The starting design was an antibody Fv directed at a DUF6950 domain-containing protein from Caulobacter. All structures and binding outcomes described here were computed, not measured.

Target sequence: MIHPLDLRVQVAEATRAAFEGHAFAWGHYDCVRLAAFAALGMGYAPRLLRGGFYRTALGARRAIRRTGFASLEAAIDDLGLPRLGWAYALPSDIVALPSGEDWPALGVVMDQNHVLAFSNVDGLCRIARPAPSDIKILWSAPPCLKQP

Starting design: VH: QVQLQQSDAELVKPGASVKISCKASGYTSKVRIIHWVKQKPEQGLEWIGYIDLEYGLTKYNEKFKGKATLTADKSSSTAYMQLNSLTSEDSAVYFCKMVPESYWGQGTTLTVSS VL: DIVMTQSQKFMSTSLGNRVSVTCKASQNIQSHLAWFQQKPGQSPKTLIYSATNRHSGVPDRFTGSGSGTDFTLTINNVQSEDLAEYFCQQSAATPLTFGGGTKLEIK

In silico complex, binder last:
């Protein structure tokens, strides 16, 4: 890596290209796949994806249980990403958003003020400008260390 | 364990500039962000800004823009804070702190005296 | 700017007692809050991060609680070495602001 943020910006742009405007669909275009896409781009191997195929909300819950994680938050923590305050957000970081459910929604940071996430209003993946009160957790996703 | 070693205390005259260092060691995280904090005697803590050691990215408290300049040397894991146009109001102890491990340096006392 | 208010500037207690230090944010900051201890003449030491998580090496008699706007640092079984000033700080938005501090005295 030569310049700061180059990979982060590239991954954020790729994530936006892959997800923006798509309607929510379990197992294809959902918040787990959104977060995992960014994590993979940054060089991480999310164990969250080992829970298998699903196409329903119930299937998604069973898939997470099959991974052995107690929560979605624990699954993201498993990547080794430190939790930081929202003030530290950088492109391709992962966020937890309030969902009204026992599981958070997930989003990907595009820049210091914007996240890409599935909208509760129309189910489309959109760029939004959250208030600090909208950010439950920030996971910092630096490029994964490569061996020389 | 993370250790942050700050440069020695400084006694300087008004109008001068000073550069305070903070060298990090013992860290394990790929995320290395150095905060700078000001504490005047008998007063609370005031956030100056931070610098990301990997990327050199900075954010400043607006109150300190023009007063403080944050830089870093990634190869030595050292952050620097330059304070310009010093006045007696700049006399304080200055701390660095590294995130995410959240360990503090020992502090650098700056005394601005005519 | 998010204002962090510690309404009690001074607290006094006896060894073995339980004391609670409070911190209120001017807006919802979720759990983006840390607690620091500063003993006289020393640098701050991190006690709690993310509102509830104890920092490495911090005794379990220190407990952080709360989310949103109201946060509490609770010290159980107060020891003589707990003589210090306690600060909260938010990391939800820049500038990263501190509470005014609470000085704890041990009788």
């Amino acid at each position: 890596m030569i310049h700061p943020l180059d990979l982060r910006v590239q991954v954020a742009e790729a994530t936006r290209a892959a997800f923006e405007g798509h309607a929510f669909a379990w197992g294809h275009y959902d918040c787990v796949r959104l977060a995992a896409f960014a994590a993979l781009g940054m060089g991480y191997a999310p164990r969250l994806l080992r829970g298998g195929f699903y196409r329903t909300a119930l299937g998604a819950r069973r898939a997470i249980r099959r991974t052995g994680f107690a929560s979605l938050e624990a699954a993201i923590d498993d990547l080794g990403l430190p939790r930081l305050g929202w003030a530290y957000a950088l492109p391709s970081d992962i966020v937890a958003l309030p969902s009204g459910e026992d599981w958070p929604a997930l989003g990907v940071v595009m820049d210091q003020n914007h996240v890409l996430a599935f909208s509760n209003v129309d189910g489309l993946c959109r760029i939004a400008r959250p208030a600090p009160s909208d950010i439950k957790i920030l996971w910092s996703a630096p490029p994964c260390l490569k061996q020389p | 364990q993370v250790q942050l070693q700050q440069s020695d205390a400084e006694l300087v005259k008004p109008g001068a500039s000073v550069k305070i260092s903070c060298k990090a060691s013992g860290y394990t995280s790929k995320v290395r962000i150095i905060h700078w904090v000001k504490q005047k005697p008998e007063q609370g803590l005031e956030w100056i800004g931070y610098i990301d050691l990997e990327y050199g990215l900075t954010k400043y408290n607006e109150k300190f823009k023009g007063k403080a300049t944050l830089t870093a040397d990634k190869s030595s894991s050292t952050a620097y804070m330059q304070l310009n146009s010093l006045t007696s109001e700049d006399s304080a102890v200055y701390f660095c702190k590294m995130v995410p491990e959240s360990y503090w340096g020992q502090g650098t006392t700056l005394t601005v005296s005519s | 700017d998010i204002v962090m208010t510690q309404s009690q500037k001074f607290m006094s207690t006896s060894l073995g007692n339980r004391v609670s230090v409070t911190c209120k944010a001017s807006q919802n900051i979720q759990s983006h809050l840390a607690w620091f201890q500063q003993k006289p003449g020393q640098s701050p030491k991190t006690l709690i991060y993310s509102a509830t998580n104890r920092h490495s090496g911090v005794p379990d008699r220190f407990t952080g609680s709360g989310s949103g706007t109201d946060f509490t640092l609770t010290i159980n079984n107060v020891q003589s070495e707990d003589l210090a000033e306690y600060f909260c700080q938010q990391s939800a938005a820049t500038p990263l602001t501190f509470g005014g501090g609470t000085k704890l005295e041990i009788k």

Binder residues carry H: or L: for heavy or light chain, target residues have no prefix, and numbering is sequential along each chain rather than following an antibody scheme.

The Fv sat over the target's short W86–Y88 helix. H:I33, H:H35 and H:Y50 surrounded Y88, while L:S91 made backbone hydrogen bonds with W86 and A87. On one flank, CDR-H2 met the N-terminal helix and CDR-H1 reached P82 and P142. On the other, CDR-L1 lay along S133, I135 and K136.

The first design was H:Y55L/H:K59I. In CDR-H2, the tyrosine had packed against P4, L5, R8 and L90 and hydrogen-bonded to R8, while the lysine had bonded to the A87 backbone. The predicted binding outlook was strongly negative. No reliable pose emerged, perhaps because neither aliphatic replacement could form those hydrogen bonds.

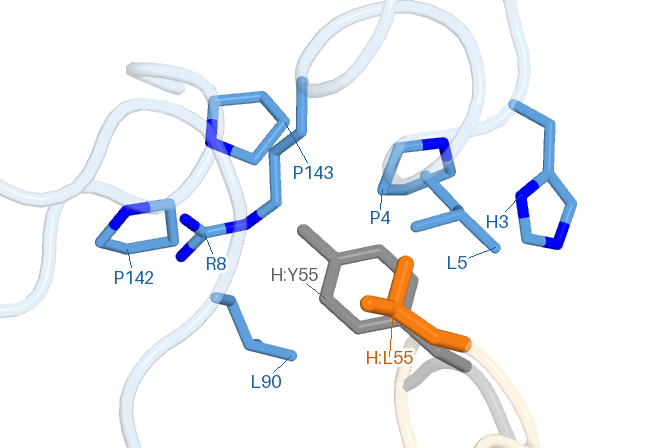
H:Y55L beside target P4, L5, R8 and L90, with the old side chain gray, the new one orange and target residues blue. Here and below, any dashes link polar atoms that lie close in one sampled model; the discussion ignores those that don't recur across predictions.

H:Y55D/L:A92M changed the same tyrosine, along with a CDR-L3 alanine that grazed W86, A87 and P132. With both present, the hold on the target was predicted to loosen greatly, and the binder could not be placed confidently. Aspartate might seem a natural partner for R8, but it offers little to the surrounding nonpolar residues. Methionine may also have crowded CDR-L3.

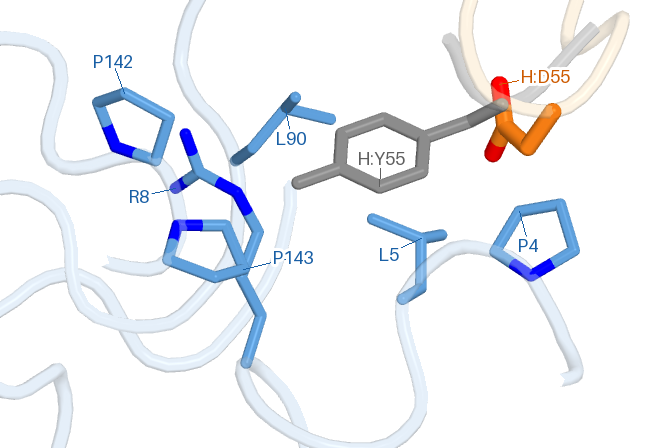
H:Y55D laid onto the earlier design's pose, near target P4, L5, R8 and L90.

L:S91T/L:T94S altered the serine bonded to the W86 and A87 backbone and a threonine that brushed A87. Versus the running best, still the starting design, it was predicted to bind far worse. There was no trustworthy pose to inspect, though threonine's branch may have disturbed the close backbone pairing.

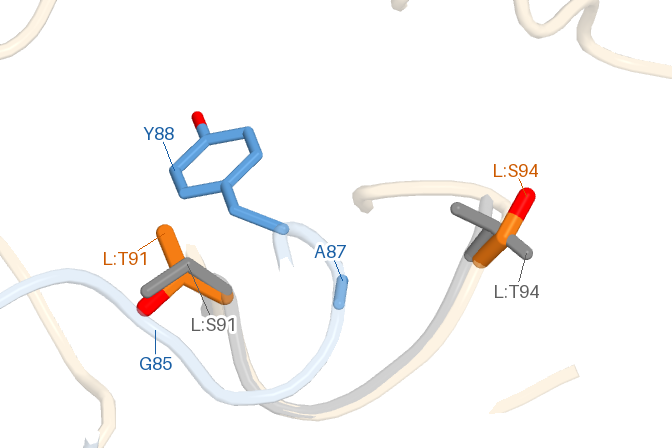
L:S91T/L:T94S near target G85, A87 and Y88.

H:V31Y/H:Y50Q replaced the valine against P82 and P142 and the tyrosine that touched Y88 and bonded to A87. In this variant, modelled recognition was poorer than in the running best. H:Y31 moved to L90, H:Q50 made no lasting contact, and Y88 lost its H:I33 packing and H:H35 hydrogen bond. New contacts elsewhere apparently did not compensate for disrupting this pocket.

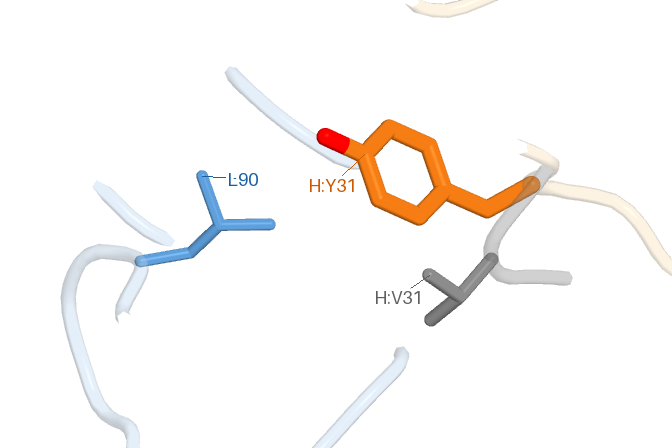
H:V31Y near target L90, with the old binder laid onto the new pose.

H:L57Y/L:A93V enlarged a leucine resting on L5 and an alanine at the edge of A87 and P132. Computed binding stayed about level with the running best, so neither was kept. H:Y57 packed on L90 instead and L:V93 reached P132, but H:Y55 lost its bond to R8. The gains and losses may have cancelled.

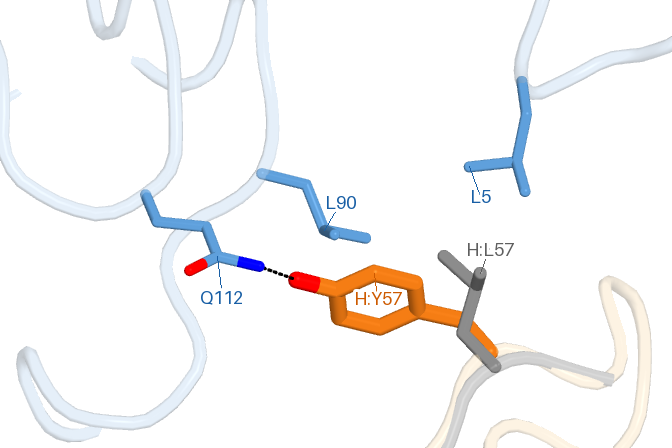
H:L57Y among target L5, L90 and Q112.

Next came L:H32M/L:T94V. The CDR-L1 histidine had packed on G85 and bonded to the I135 backbone, while the threonine had only skimmed A87. The predicted outlook was strongly positive, and this became the running best. L:M32 lay against G85, W86 and I135, and L:L96 now packed on A87 and Y88, although CDR-H1 left P142 and H:R32 approached the like-charged R8. Flexible, nonpolar methionine plausibly suited its patch, and L:V94 remained peripheral, but the mutations were not tested separately.

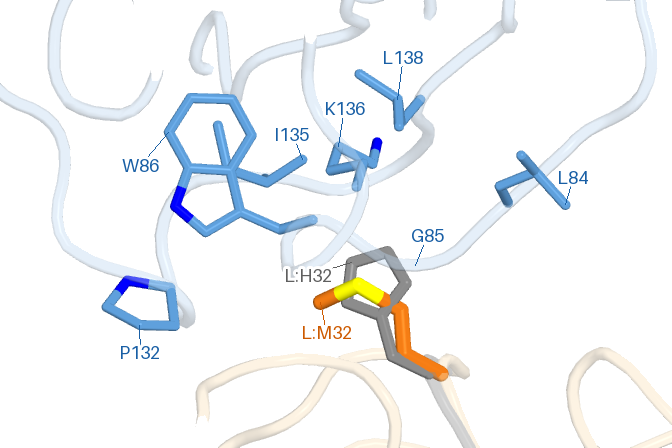
L:H32M beside target G85, W86 and I135.

H:Y55H/H:L57I changed the tyrosine at the N-terminal helix and a leucine now only grazing L90. Given this pair, the hold was expected to tighten, and it became the running best. H:H55 packed on P4, L5, R8 and L90 and kept the R8 hydrogen bond, while H:I57 engaged both L5 and L90. Unlike leucine or aspartate, histidine preserved a ring with a polar group, which may be what position 55 needed.

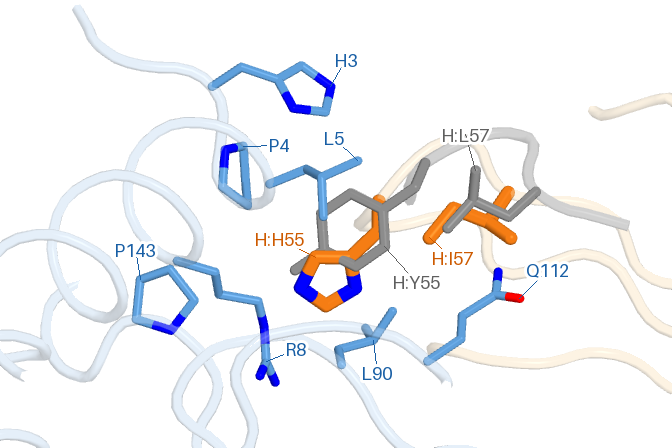
H:Y55H/H:L57I against target P4, L5, R8 and L90.

H:S29D/H:Y50F changed a serine with no stable contact and removed the hydroxyl from the tyrosine at A87 and Y88. It was predicted to bind about as well as the running best and was set aside. H:D29 stayed unengaged, H:F50 still packed on Y88, and H:K59 took up a bond to A87. Considered alongside the glutamine variant, this suggested that the ring mattered more than the hydroxyl.

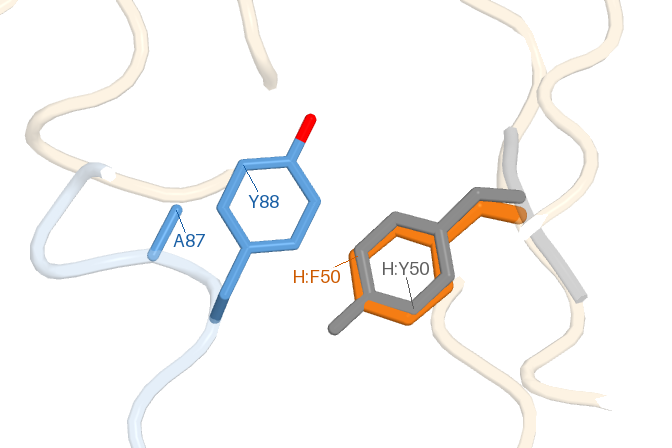
H:Y50F beside target A87 and Y88.

H:P100R/L:S50V replaced a CDR-H3 proline on P82 and L84 and a CDR-L2 serine without steady contact. Modelled recognition roughly equalled that of the running best, which stayed. H:R100 kept L84 and bonded to the R83 backbone, while L:V50 merely brushed R83. The new bond may only have offset lost contacts, including the P82 packing.

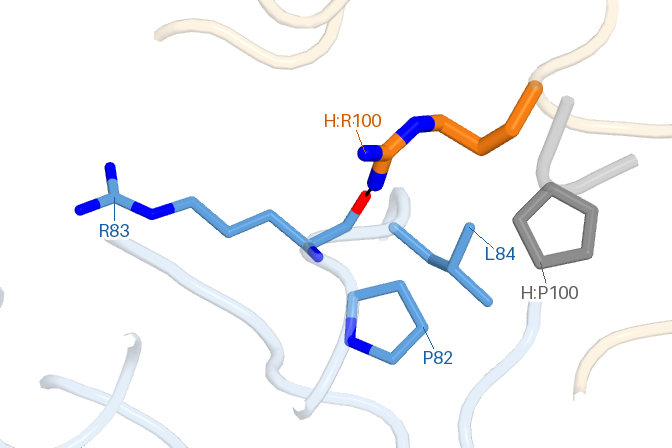
H:P100R near target P82, R83 and L84.

H:I33L/H:D52E altered an isoleucine on Y88 and an aspartate that just reached L90. Computed binding fell far below the running best. H:L33 still packed on Y88 and H:E52 had no steady partner, while H:R32 lost a bond to S140 and H:E54 left P4. These shifts did not clearly explain so large a drop.

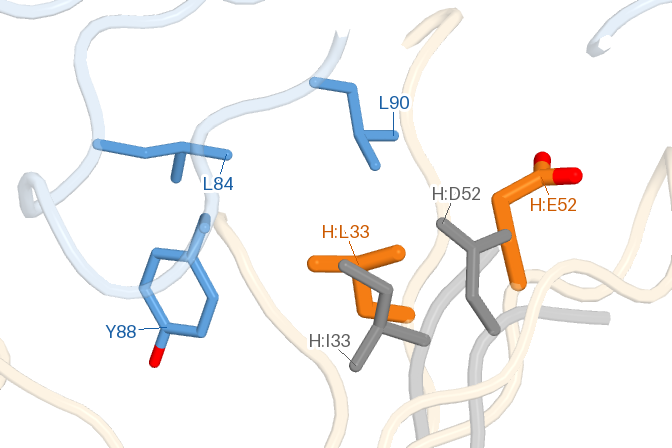
H:I33L/H:D52E near target L84, Y88 and L90.

L:A93L/L:L96V enlarged the alanine bordering A87 and P132 and shortened the leucine on A87 and Y88. The predicted outlook was negative. L:L93 packed on P132 and L:V94 on A87, but L:V96 lost steady contact. Valine was probably too short to reach the central helix, a loss that peripheral packing did not repay.

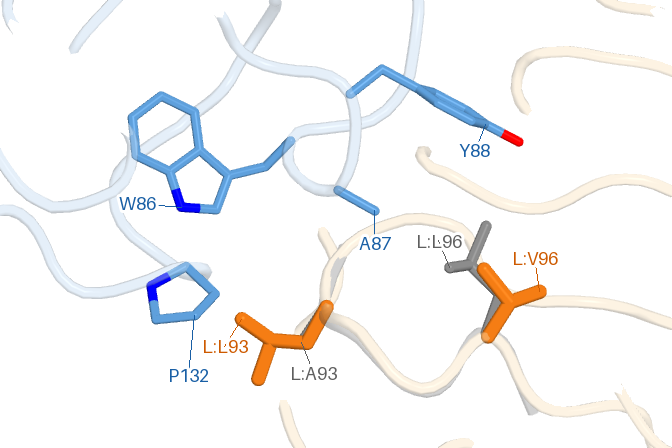
L:A93L/L:L96V around target W86, A87, Y88 and P132.

H:I57F/L:A93W put aromatics in place of the isoleucine on L5 and L90 and that same alanine. With these present, the hold was predicted to loosen sharply. L:W93 reached P132, but H:F57 kept only L90, and H:H55 lost its R8 bond. Tyrosine at 57 had accompanied similar losses with no net penalty, so the tryptophan or the surrendered isoleucine packing may explain the difference.

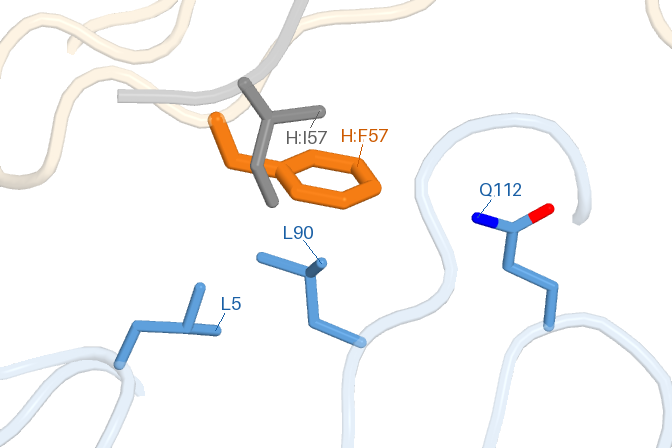
H:I57F among target L5, L90 and Q112.

L:M32Q/L:S91L changed the methionine on G85 and W86 and the serine paired with the helix backbone. Against the running best, it was predicted to bind worse. L:Q32 bonded to the backbones of W86, P132 and I135, and L:L91 kept the backbone pairing. Such hydrogen bonds must displace water and may have been worth less than methionine's packing, though leucine's bulk could also have hurt.

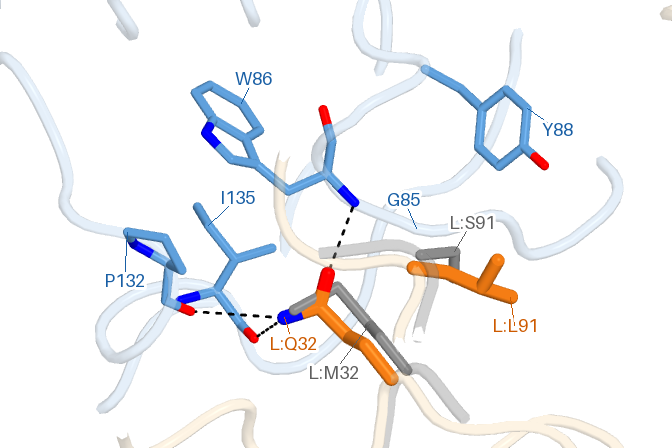
L:M32Q/L:S91L near target G85, W86, Y88, P132 and I135.

L:S91H/L:A92W enlarged neighbouring residues whose backbones bonded to the helix, the serine to W86 and A87 and the alanine to A87. Modelled recognition was far poorer than in the running best. Those bonds survived, and L:W92 added packing on W86, P132 and I135, so the local contacts did not explain the decline. Strain from bulky side chains was one possibility.

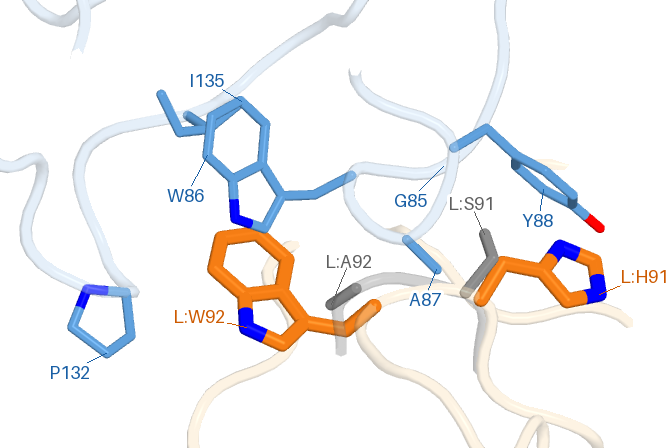
L:S91H/L:A92W around target W86, A87, Y88, P132 and I135.

H:K59L/L:S50V replaced a lysine now bonded to Q112 and the unengaged CDR-L2 serine. Computed binding was far down on the running best. H:L59 only brushed A87, L:V50 grazed R83, and L:A92 lost its backbone bond. Because L:S50V had appeared in a neutral design, removing the lysine was the likelier cause.

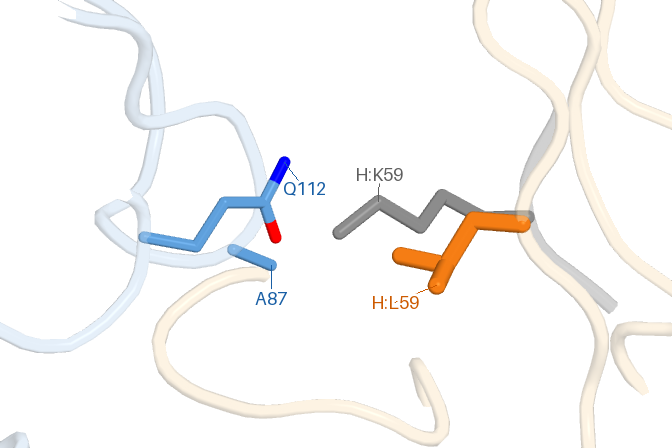
H:K59L near target A87 and Q112.

H:R32F/H:I57V replaced the arginine that bonded to S140 but sat near R8, and trimmed the isoleucine on L5 and L90. The predicted outlook was positive, making this the running best. H:F32 had no steady contact, H:V57 kept both partners, and H:K30 and H:V31 returned to P142. Relief of charge repulsion may have helped, although that close approach had also vanished in poorer designs.

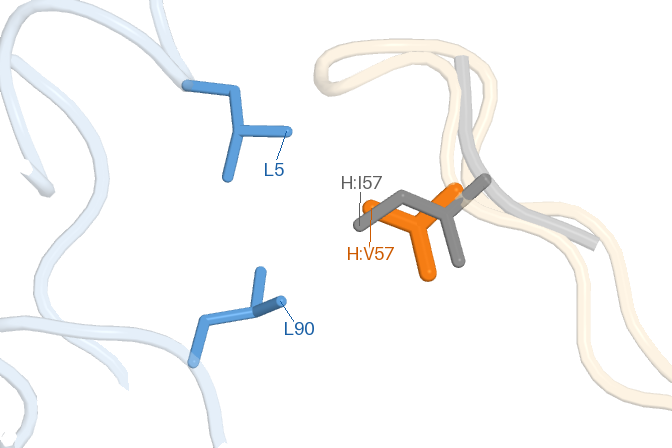
H:I57V against target L5 and L90.

H:K59L/L:M32I changed the lysine, now lightly touching Q112, and the methionine on G85 and W86. With both in place, the hold was expected to loosen greatly. No dependable pose was found. The result matched the earlier lysine replacements, though branched isoleucine may also have fitted less well than methionine.

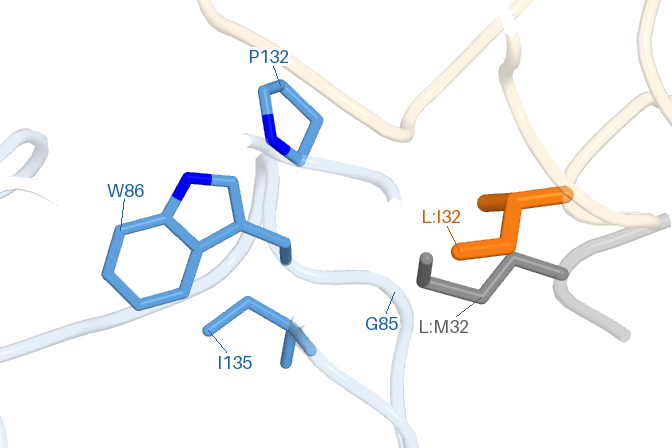
L:M32I near target G85, W86, P132 and I135.

The best design overall carried H:R32F/H:Y55H/H:L57V/L:H32M/L:T94V. It was predicted to bind far better than the start, with a confidently modelled interface.

Final design: VH: QVQLQQSDAELVKPGASVKISCKASGYTSKVFIIHWVKQKPEQGLEWIGYIDLEHGVTKYNEKFKGKATLTADKSSSTAYMQLNSLTSEDSAVYFCKMVPESYWGQGTTLTVSS VL: DIVMTQSQKFMSTSLGNRVSVTCKASQNIQSMLAWFQQKPGQSPKTLIYSATNRHSGVPDRFTGSGSGTDFTLTINNVQSEDLAEYFCQQSAAVPLTFGGGTKLEIK

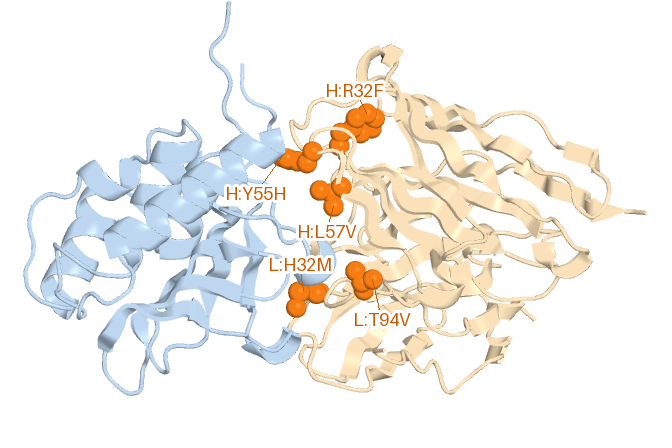
The final complex, with the target pale blue, the binder pale orange and side chains differing from the start shown as orange spheres.

For this target, the predictions favored an intact pocket around Y88: H:I33, H:V99 and L:L96 for packing, H:H35 for hydrogen bonding, and an aromatic ring at H:50. They favored small residues at L:91 and L:92, where backbone met backbone, and methionine at L:32 over G85 and W86. At the N-terminal helix, they preferred a polar ring at H:55 bonded to R8 and a compact, branched residue at H:57 touching both L5 and L90. Designs that made H:K59 aliphatic, shortened L:L96 or added much bulk at L:91–93 were predicted to bind worse, and a positive charge near R8 seemed best avoided. Since every mutation came paired with another, these preferences remain inferences.